The target is an autophagy-related protein from flowering plants (Mesangiospermae).

Target sequence: MMAKTSSFKLEHPLEKRQSEADRIREKYPDRIPVIVEKAERSDIPDIDKKKYLVPADLTVGQFVYVVRKRIKLSAEKAIFIFVKNTLPPTAALMSAIYEENKDEDGFLYMTYSGENTFGLH

Starting minibinder sequence: DDFSGLSDSELVFAAKRVYPEARRLFQALIDSGLGFSDREAREWNRRMRKRMRQFLSMIANAKDPAVAEEILQMAALALLLPYD

Predicted complex (target, then binder):
């Protein structure tokens, strides 16, 4: 599978991304700065906002539910959310996922798709 | 913050009372453009922690998973902050 550079990373210099994430973590310590983007070529609806301040106490499964609501996905449609091209455990805390997977810029990057075979069609 | 002993319907009712308070706090941060002073941010954090704790307690006390899910929906809409 071909890895695509995040559009957020393409639009914003590293120094600015680092400064933003550092400020958020300092001022809002119960929040995790997360970037949510649609996987390339997925038929799933676009999300209206890509930047999120996620409560550290949410589980991955709870966060997936929130993303599902933001894209207004019908209850019968599947959504898969990936971190570094891997499905994180649904019972894991977002804070644990963040500490293990945060980018060098301090954001956690997540990609959603309607298919479990990330990026494949 | 003590939601033990409530029925599932009472928990939903309590969540519906907490929701507008949480939404107002969320909207205030958005309206500020993440521009709170350090003191304002500390107070906002304190108030949001209280609302999060309330939602988590209500969810933990729900007996029917569908009720826990309904309350989680309200919490998610009130507590998750998209920003741009």
């Amino acid at each position: 599978m071909m890895a695509k550079t995040s559009s957020f990373k393409l639009e914003h210099p590293l120094e600015k991304r680092q400064s933003e994430a550092d400020r958020i973590r300092e001022k809002y310590p119960d929040r995790i700065p997360v970037i949510v983007e649609k996987a390339e070529r997925s038929d799933i609806p676009d999300i209206d906002k890509k930047k999120y301040l996620v409560p550290a106490d949410l589980t991955v499964g709870q966060f997936v539910y929130v993303v599902r609501k933001r894209i207004k996905l019908s209850a019968e449609k599947a959504i898969f959310i990936f971190v570094k091209n891997t499905l994180p455990p649904t019972a894991a805390l977002m804070s644990a996922i963040y500490e293990e997977n945060k980018d060098e810029d301090g954001f956690l990057y997540m990609t959603y798709s309607g298919e479990n075979t990330f990026g494949l069609h | 913050d003590d939601f033990s002993g409530l029925s599932d319907s009472e928990l939903v009712f309590a969540a519906k009372r907490v929701y507008p308070e949480a939404r107002r706090l969320f909207q205030a941060l958005i309206d500020s453009g993440l521009g709170f002073s350090d003191r304002e941010a500390r107070e906002w954090n304190r108030r949001m922690r209280k609302r999060m704790r309330q939602f988590l307690s209500m969810i933990a006390n729900a007996k029917d998973p569908a009720v826990a899910e309904e309350i989680l929906q309200m919490a998610a809409l009130a507590l998750l902050l998209p920003y741009d």

All structures and outcomes here are computed predictions rather than measurements, so real binding may differ.

## Step 1: Position 83

Q: Is predicted binding increased, decreased or unchanged by mutating the binder's Y to E at position 83?

A: Greatly decreased, so the starting design remains the current lead. The tyrosine lies against target I24, K51, Y52 and L53, hydrogen-bonds to E20 and pairs its backbone with K51. Glutamate leaves no reliable binding pose, probably because it removes the ring and brings negative charge near E20.

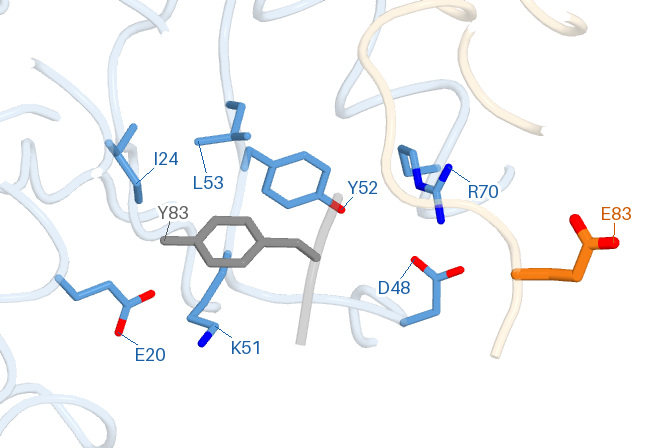
Y to E at position 83, overlaid on the earlier pose, with the old side chain gray, the new one orange and target residues, including E20, I24 and L53, blue. Dashes in these pictures mark polar contacts in a single prediction; only those that persist from model to model count as bonds in the text.

## Step 2: Position 72

Q: Is modelled binding lower or higher after L to F at position 72?

A: Much lower, and the mutation is dropped. This leucine in the binder's third helix rests on target Q62. With phenylalanine the binder cannot be placed confidently, suggesting there is too little room for a ring.

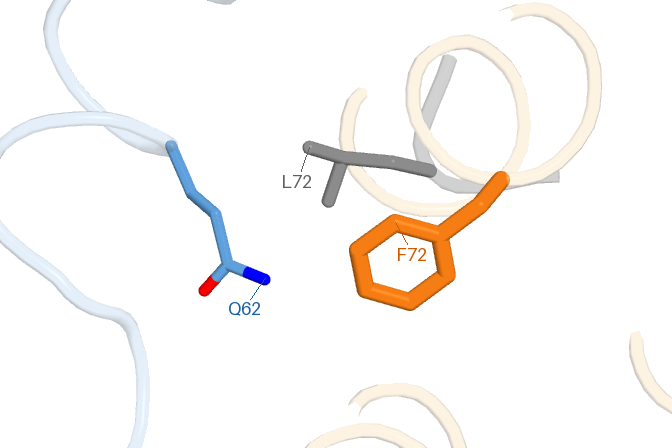
L to F at position 72, beside target Q62.

## Step 3: Position 81

Q: Is L to V at position 81 expected to make this a weaker binder?

A: No, a stronger one in the prediction, and it becomes the current lead. In the binder's tail, leucine touches target L53 and forms a backbone hydrogen bond with it. Valine only grazes Y52 and L53, and binder Q73 loses contact with target K69, so the contacts don't explain the gain.

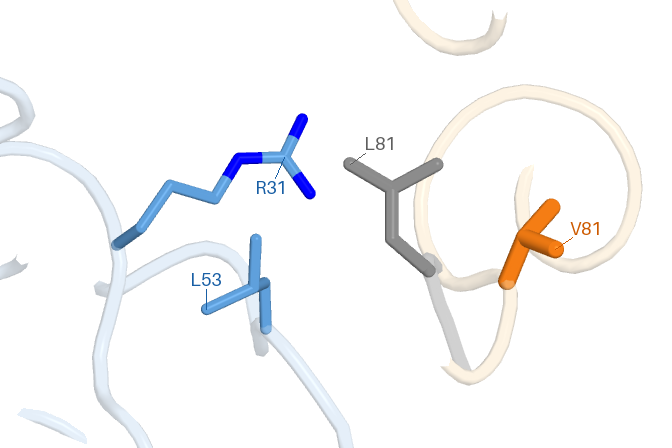
L to V at position 81, with target R31 and L53.

## Step 4: Position 84

Q: Does D to N at position 84 disrupt the predicted association?

A: Yes, severely, so aspartate stays. In the current lead, this terminal residue hydrogen-bonds through its backbone to target K51, while the asparagine variant has no dependable pose. The negative side chain probably matters beside target lysines K49 and K51.

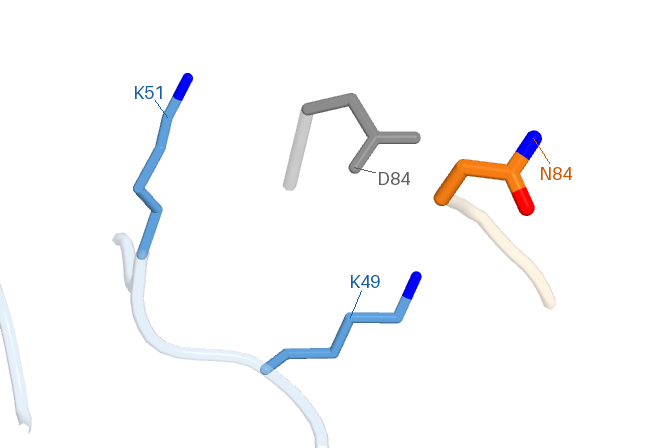
D to N at position 84, overlaid on the earlier pose, with target K49 and K51.

## Step 5: Position 41

Q: Does A to Y at position 41 increase computed binding, decrease it or leave it unchanged?

A: It decreases sharply, and alanine is kept. This small residue in the binder's second helix fits against target K27 and Y28. Tyrosine leaves the pose uncertain, plausibly because its bulk holds the helix away.

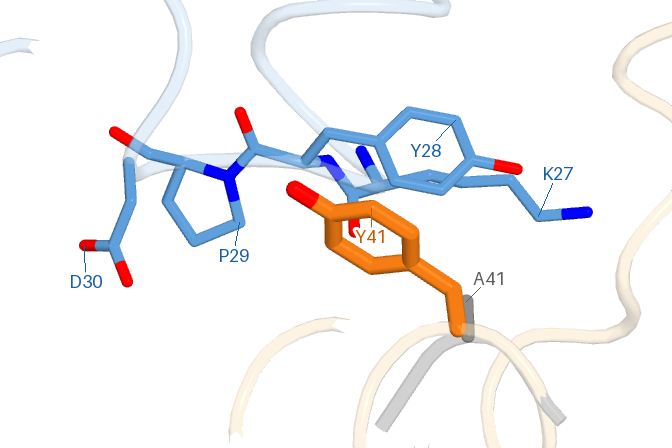
A to Y at position 41, overlaid on the earlier pose, with target K27 through D30.

## Step 6: Position 69

Q: Is predicted binding lower or higher after E to L at position 69?

A: Far lower, so the current lead stands. Glutamate leans on target Y65 from the third helix. Leucine might seem a natural partner for that ring, yet no convincing complex emerges, and the old contact doesn't reveal why.

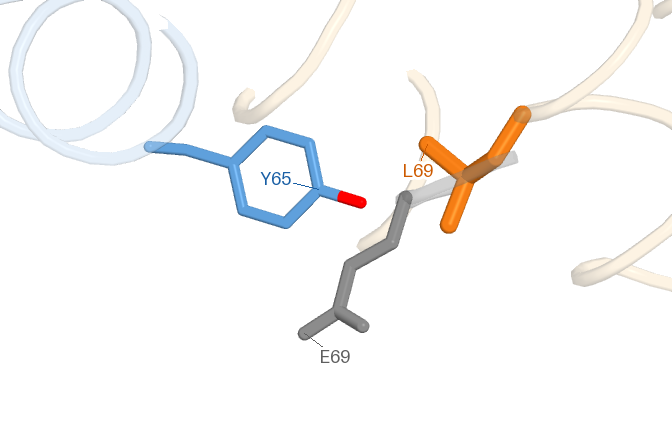
E to L at position 69, overlaid on the earlier pose, beside target Y65.

## Step 7: Position 72

Q: Does L to G at position 72 weaken modelled binding?

A: No, it is predicted to be much stronger, and glycine joins V81 in the current lead. Leucine presses on target Q62 and Y65, whereas glycine only brushes Q62. Binder A76 trades target V66 for L58 and Q62, and binder L77 meets target Y65 as binder E69 leaves it.

Glycine usually destabilizes a helix, but here removing bulk seems to let the helix settle into a better fit. That would also account for the phenylalanine result.

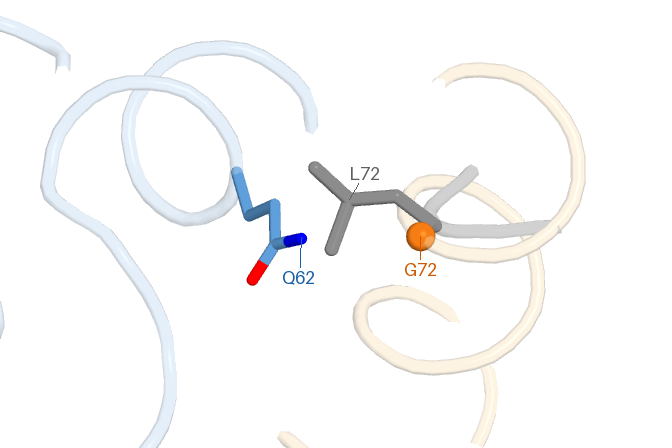
L to G at position 72, with the old binder overlaid on the new pose, beside target Q62.

## Step 8: Position 82

Q: Is P to I at position 82 expected to disrupt association?

A: Yes, badly, and proline stays. It touches target K49, Y52 and R70, of which isoleucine keeps only Y52. Binder M52 and A76 also lose target L58, and binder L80 loses P55. Proline's constrained backbone may shape the tail in a way that seats the rest of the binder.

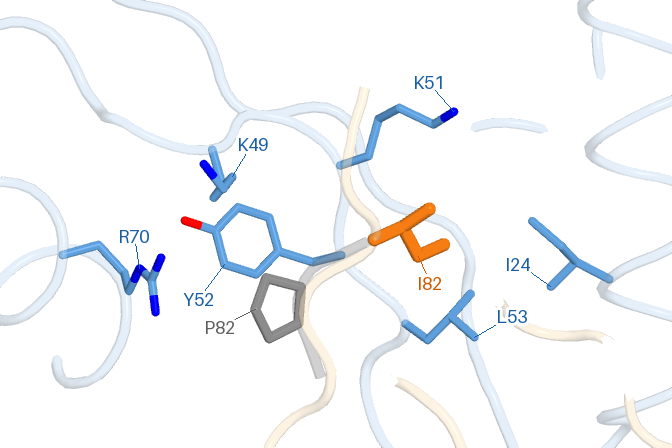
P to I at position 82, with target residues including K49, Y52 and R70.

## Step 9: Position 49

Q: Is computed binding increased, decreased or unchanged by R to H at position 49?

A: Decreased, so arginine is retained. It reaches from the second helix to form a salt bridge with target D30. Histidine, shorter and mostly neutral, manages a hydrogen bond, which probably cannot replace the charge pairing.

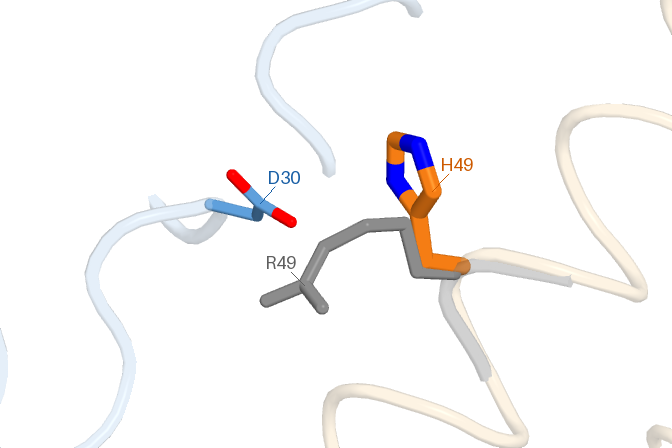
R to H at position 49, beside target D30.

## Step 10: Position 44

Q: Is expected binding lower or higher after W to F at position 44?

A: Lower, and the mutation is set aside. Tryptophan, also in the second helix, spans target Y28 and R31. Phenylalanine reaches only Y28, suggesting that the larger ring earns its place by covering the arginine too.

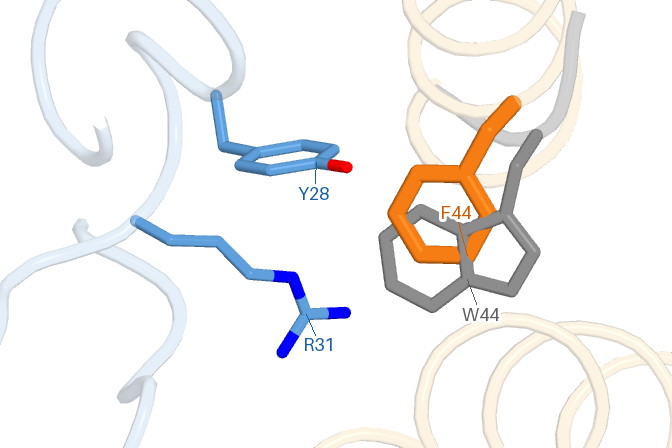
W to F at position 44, with target Y28 and R31.

## Step 11: Position 80

Q: Does L to T at position 80 make this a weaker binder in the model?

A: No, a stronger one by prediction, and threonine enters the current lead. Leucine sits among target Y52, V54, P55, L58, F63 and V66. Threonine gives up P55 and L58, while binder L77 gains target V66 and K69. A side chain that branches close to the backbone may fit this hydrophobic pocket in a way that helps the adjoining helix pack.

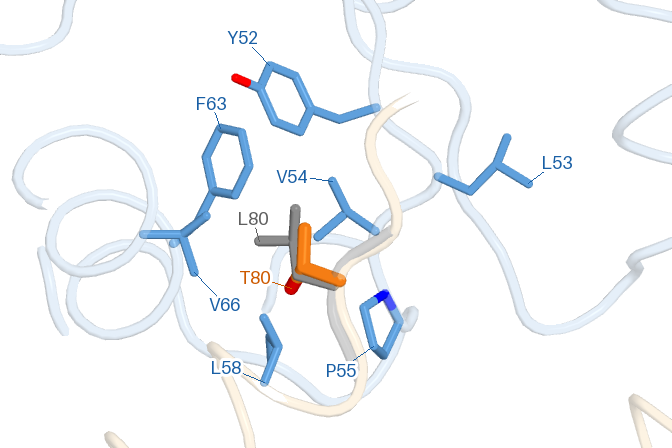
L to T at position 80, with target residues including Y52, V54, F63 and V66.

## Step 12: Position 73

Q: Does Q to Y at position 73 disrupt the modelled association?

A: No, it is essentially unaffected, and glutamine stays. Both residues lie against target Y65. Tyrosine also reaches Q62, but the extra contact brings no clear benefit.

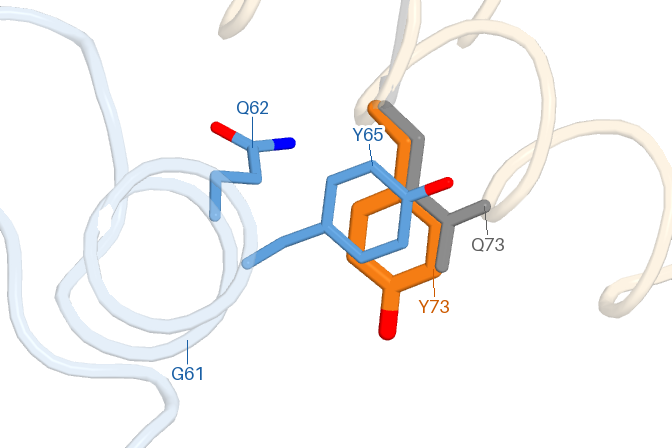
Q to Y at position 73, with target G61, Q62 and Y65.

## Step 13: Position 36

Q: Does F to L at position 36 raise predicted binding, reduce it or leave it unchanged?

A: It is about unchanged, so the current lead holds. Either loop residue hydrogen-bonds to target K27 through its backbone, which may explain the tolerance. Binder L34 gains contact with target L53, to little effect.

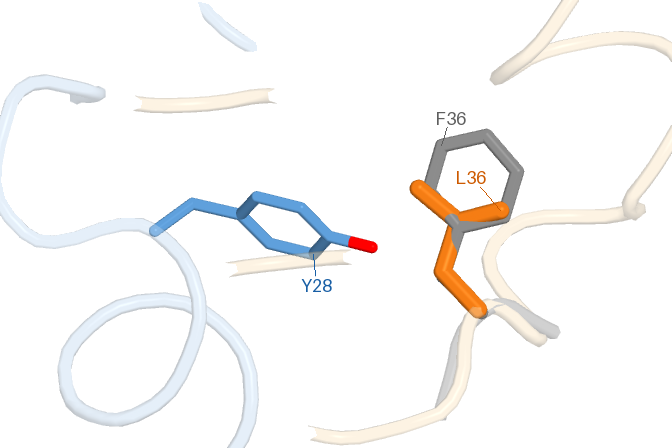
F to L at position 36, near target Y28.

## Step 14: Position 59

Q: Is computed binding lower or higher after I to L at position 59?

A: Neither; it is essentially the same, and isoleucine is kept. Both side chains scarcely reach target Q62 from the second helix, so this conservative swap probably has little to alter.

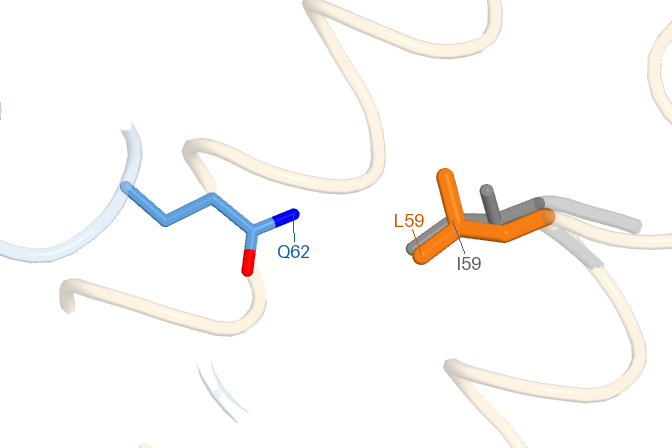
I to L at position 59, near target Q62.

## Step 15: Position 79

Q: Is L to K at position 79 predicted to weaken binding?

A: Yes, by a wide margin, and leucine stays. Lysine keeps the backbone hydrogen bond to target R31 and adds contact with P55 and a salt bridge to D57, while binder L56 loses D57. Partly burying a charge at the end of the third helix may cost more than the salt bridge returns.

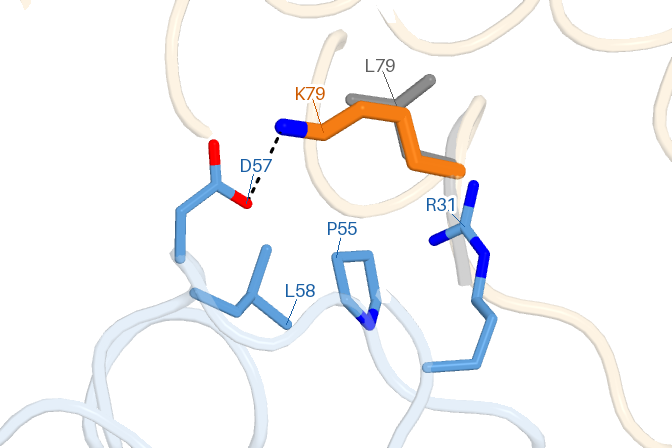
L to K at position 79, with target R31, P55, D57 and L58.

## Step 16: Position 80

Q: Does T to I at position 80 disrupt the computed association?

A: No, it is about the same, and threonine remains. Isoleucine keeps the pocket contacts and adds target L58, while binder M52, A76 and L77 lose target D57, L58 and V66, respectively. Both residues branch at the first side-chain carbon, unlike leucine, so shape may matter more than threonine's hydroxyl.

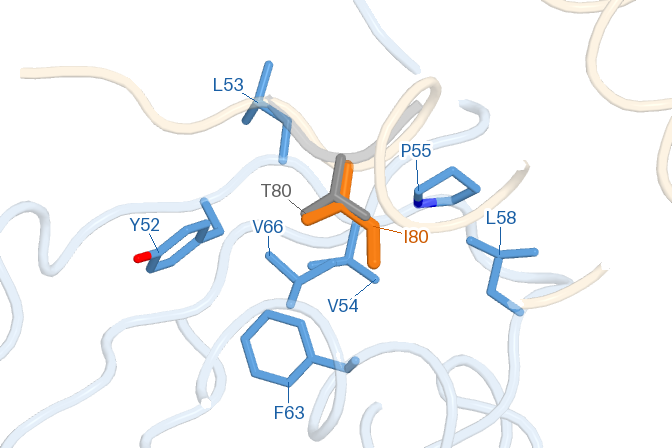
T to I at position 80, with target residues including Y52, V54, L58 and F63.

## Step 17: Position 83

Q: Is modelled binding increased, decreased or unchanged by Y to F at position 83?

A: Effectively unchanged, and tyrosine is retained. Phenylalanine loses the hydrogen bond and packing with target E20 but keeps I24, K51, Y52, L53 and the backbone pairing. Alongside the glutamate result, this points to the ring as the important feature.

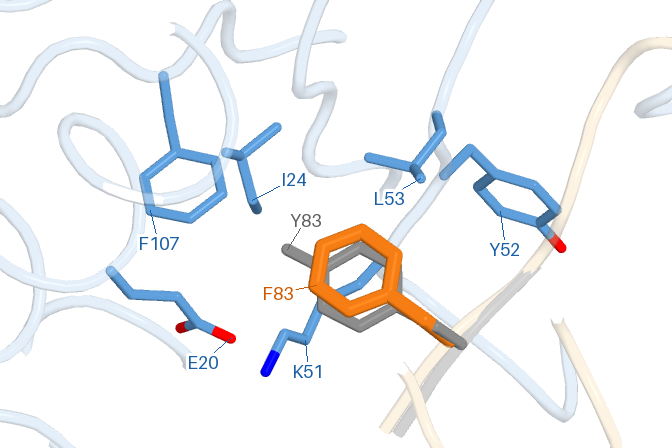
Y to F at position 83, with target residues including E20, I24, K51 and L53.

## Step 18: Position 34

Q: Is predicted binding lower or higher after L to I at position 34?

A: Neither, to any clear degree, so leucine stays. It skims target Y28 and L53 from a binder loop. Isoleucine sits more firmly on L53, but that contact appears to add little.

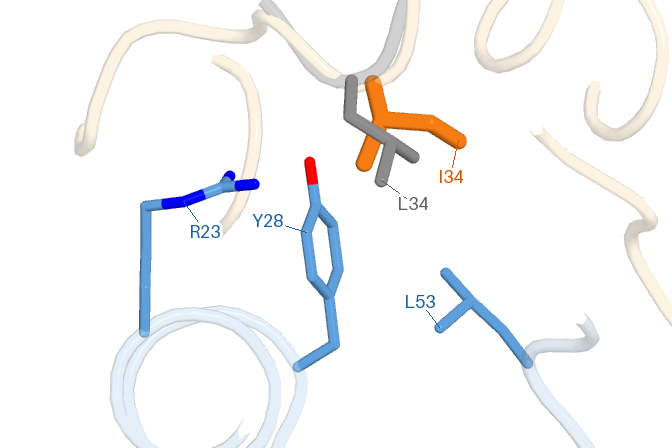
L to I at position 34, with target R23, Y28 and L53.

## The resulting design

The best design overall carries L to V at position 81, L to G at position 72 and L to T at position 80. It is predicted to bind far better than the start, with a confidently modelled interface.

Final sequence: DDFSGLSDSELVFAAKRVYPEARRLFQALIDSGLGFSDREAREWNRRMRKRMRQFLSMIANAKDPAVAEEIGQMAALALTVPYD

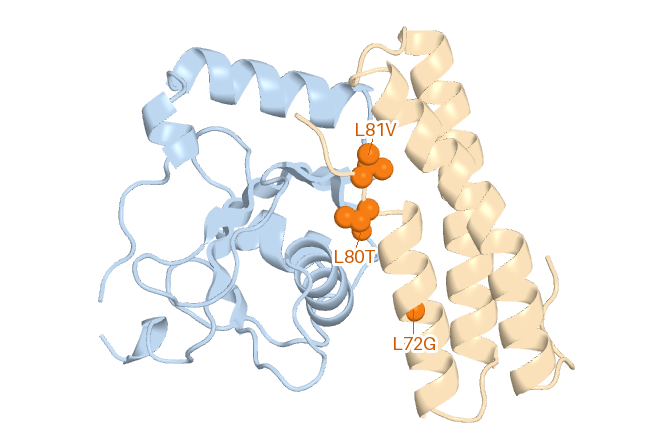
The whole final complex, with the target pale blue, the binder pale orange and side chains that differ from the start as orange spheres.

## What this target wants from a binder

The predictions favor a tail that runs along the target's K51 to L53 strand, pairing backbones through binder positions 81 and 83. Position 83 needs an aromatic ring, tyrosine or phenylalanine, beside target I24 and L53. Threonine or isoleucine at 80 suits the pocket lined by target Y52, V54, F63 and V66. Valine at 81, proline at 82 and aspartate at 84, which forms a salt bridge with target K49 in the final design, complete the tail.

On the binder's helices, the predictions favor very small residues at 41 and 72, tryptophan at 44 across target Y28 and R31, and arginine at 49 facing target D30. Binder E69 and L79 are worth keeping, while positions 34, 36, 59 and 73 tolerate the swaps tried.

The largest predicted losses mark what to avoid in the binder: bulky rings at 41 or 72, leucine at 69, lysine at 79, isoleucine at 82, glutamate at 83 and asparagine at 84.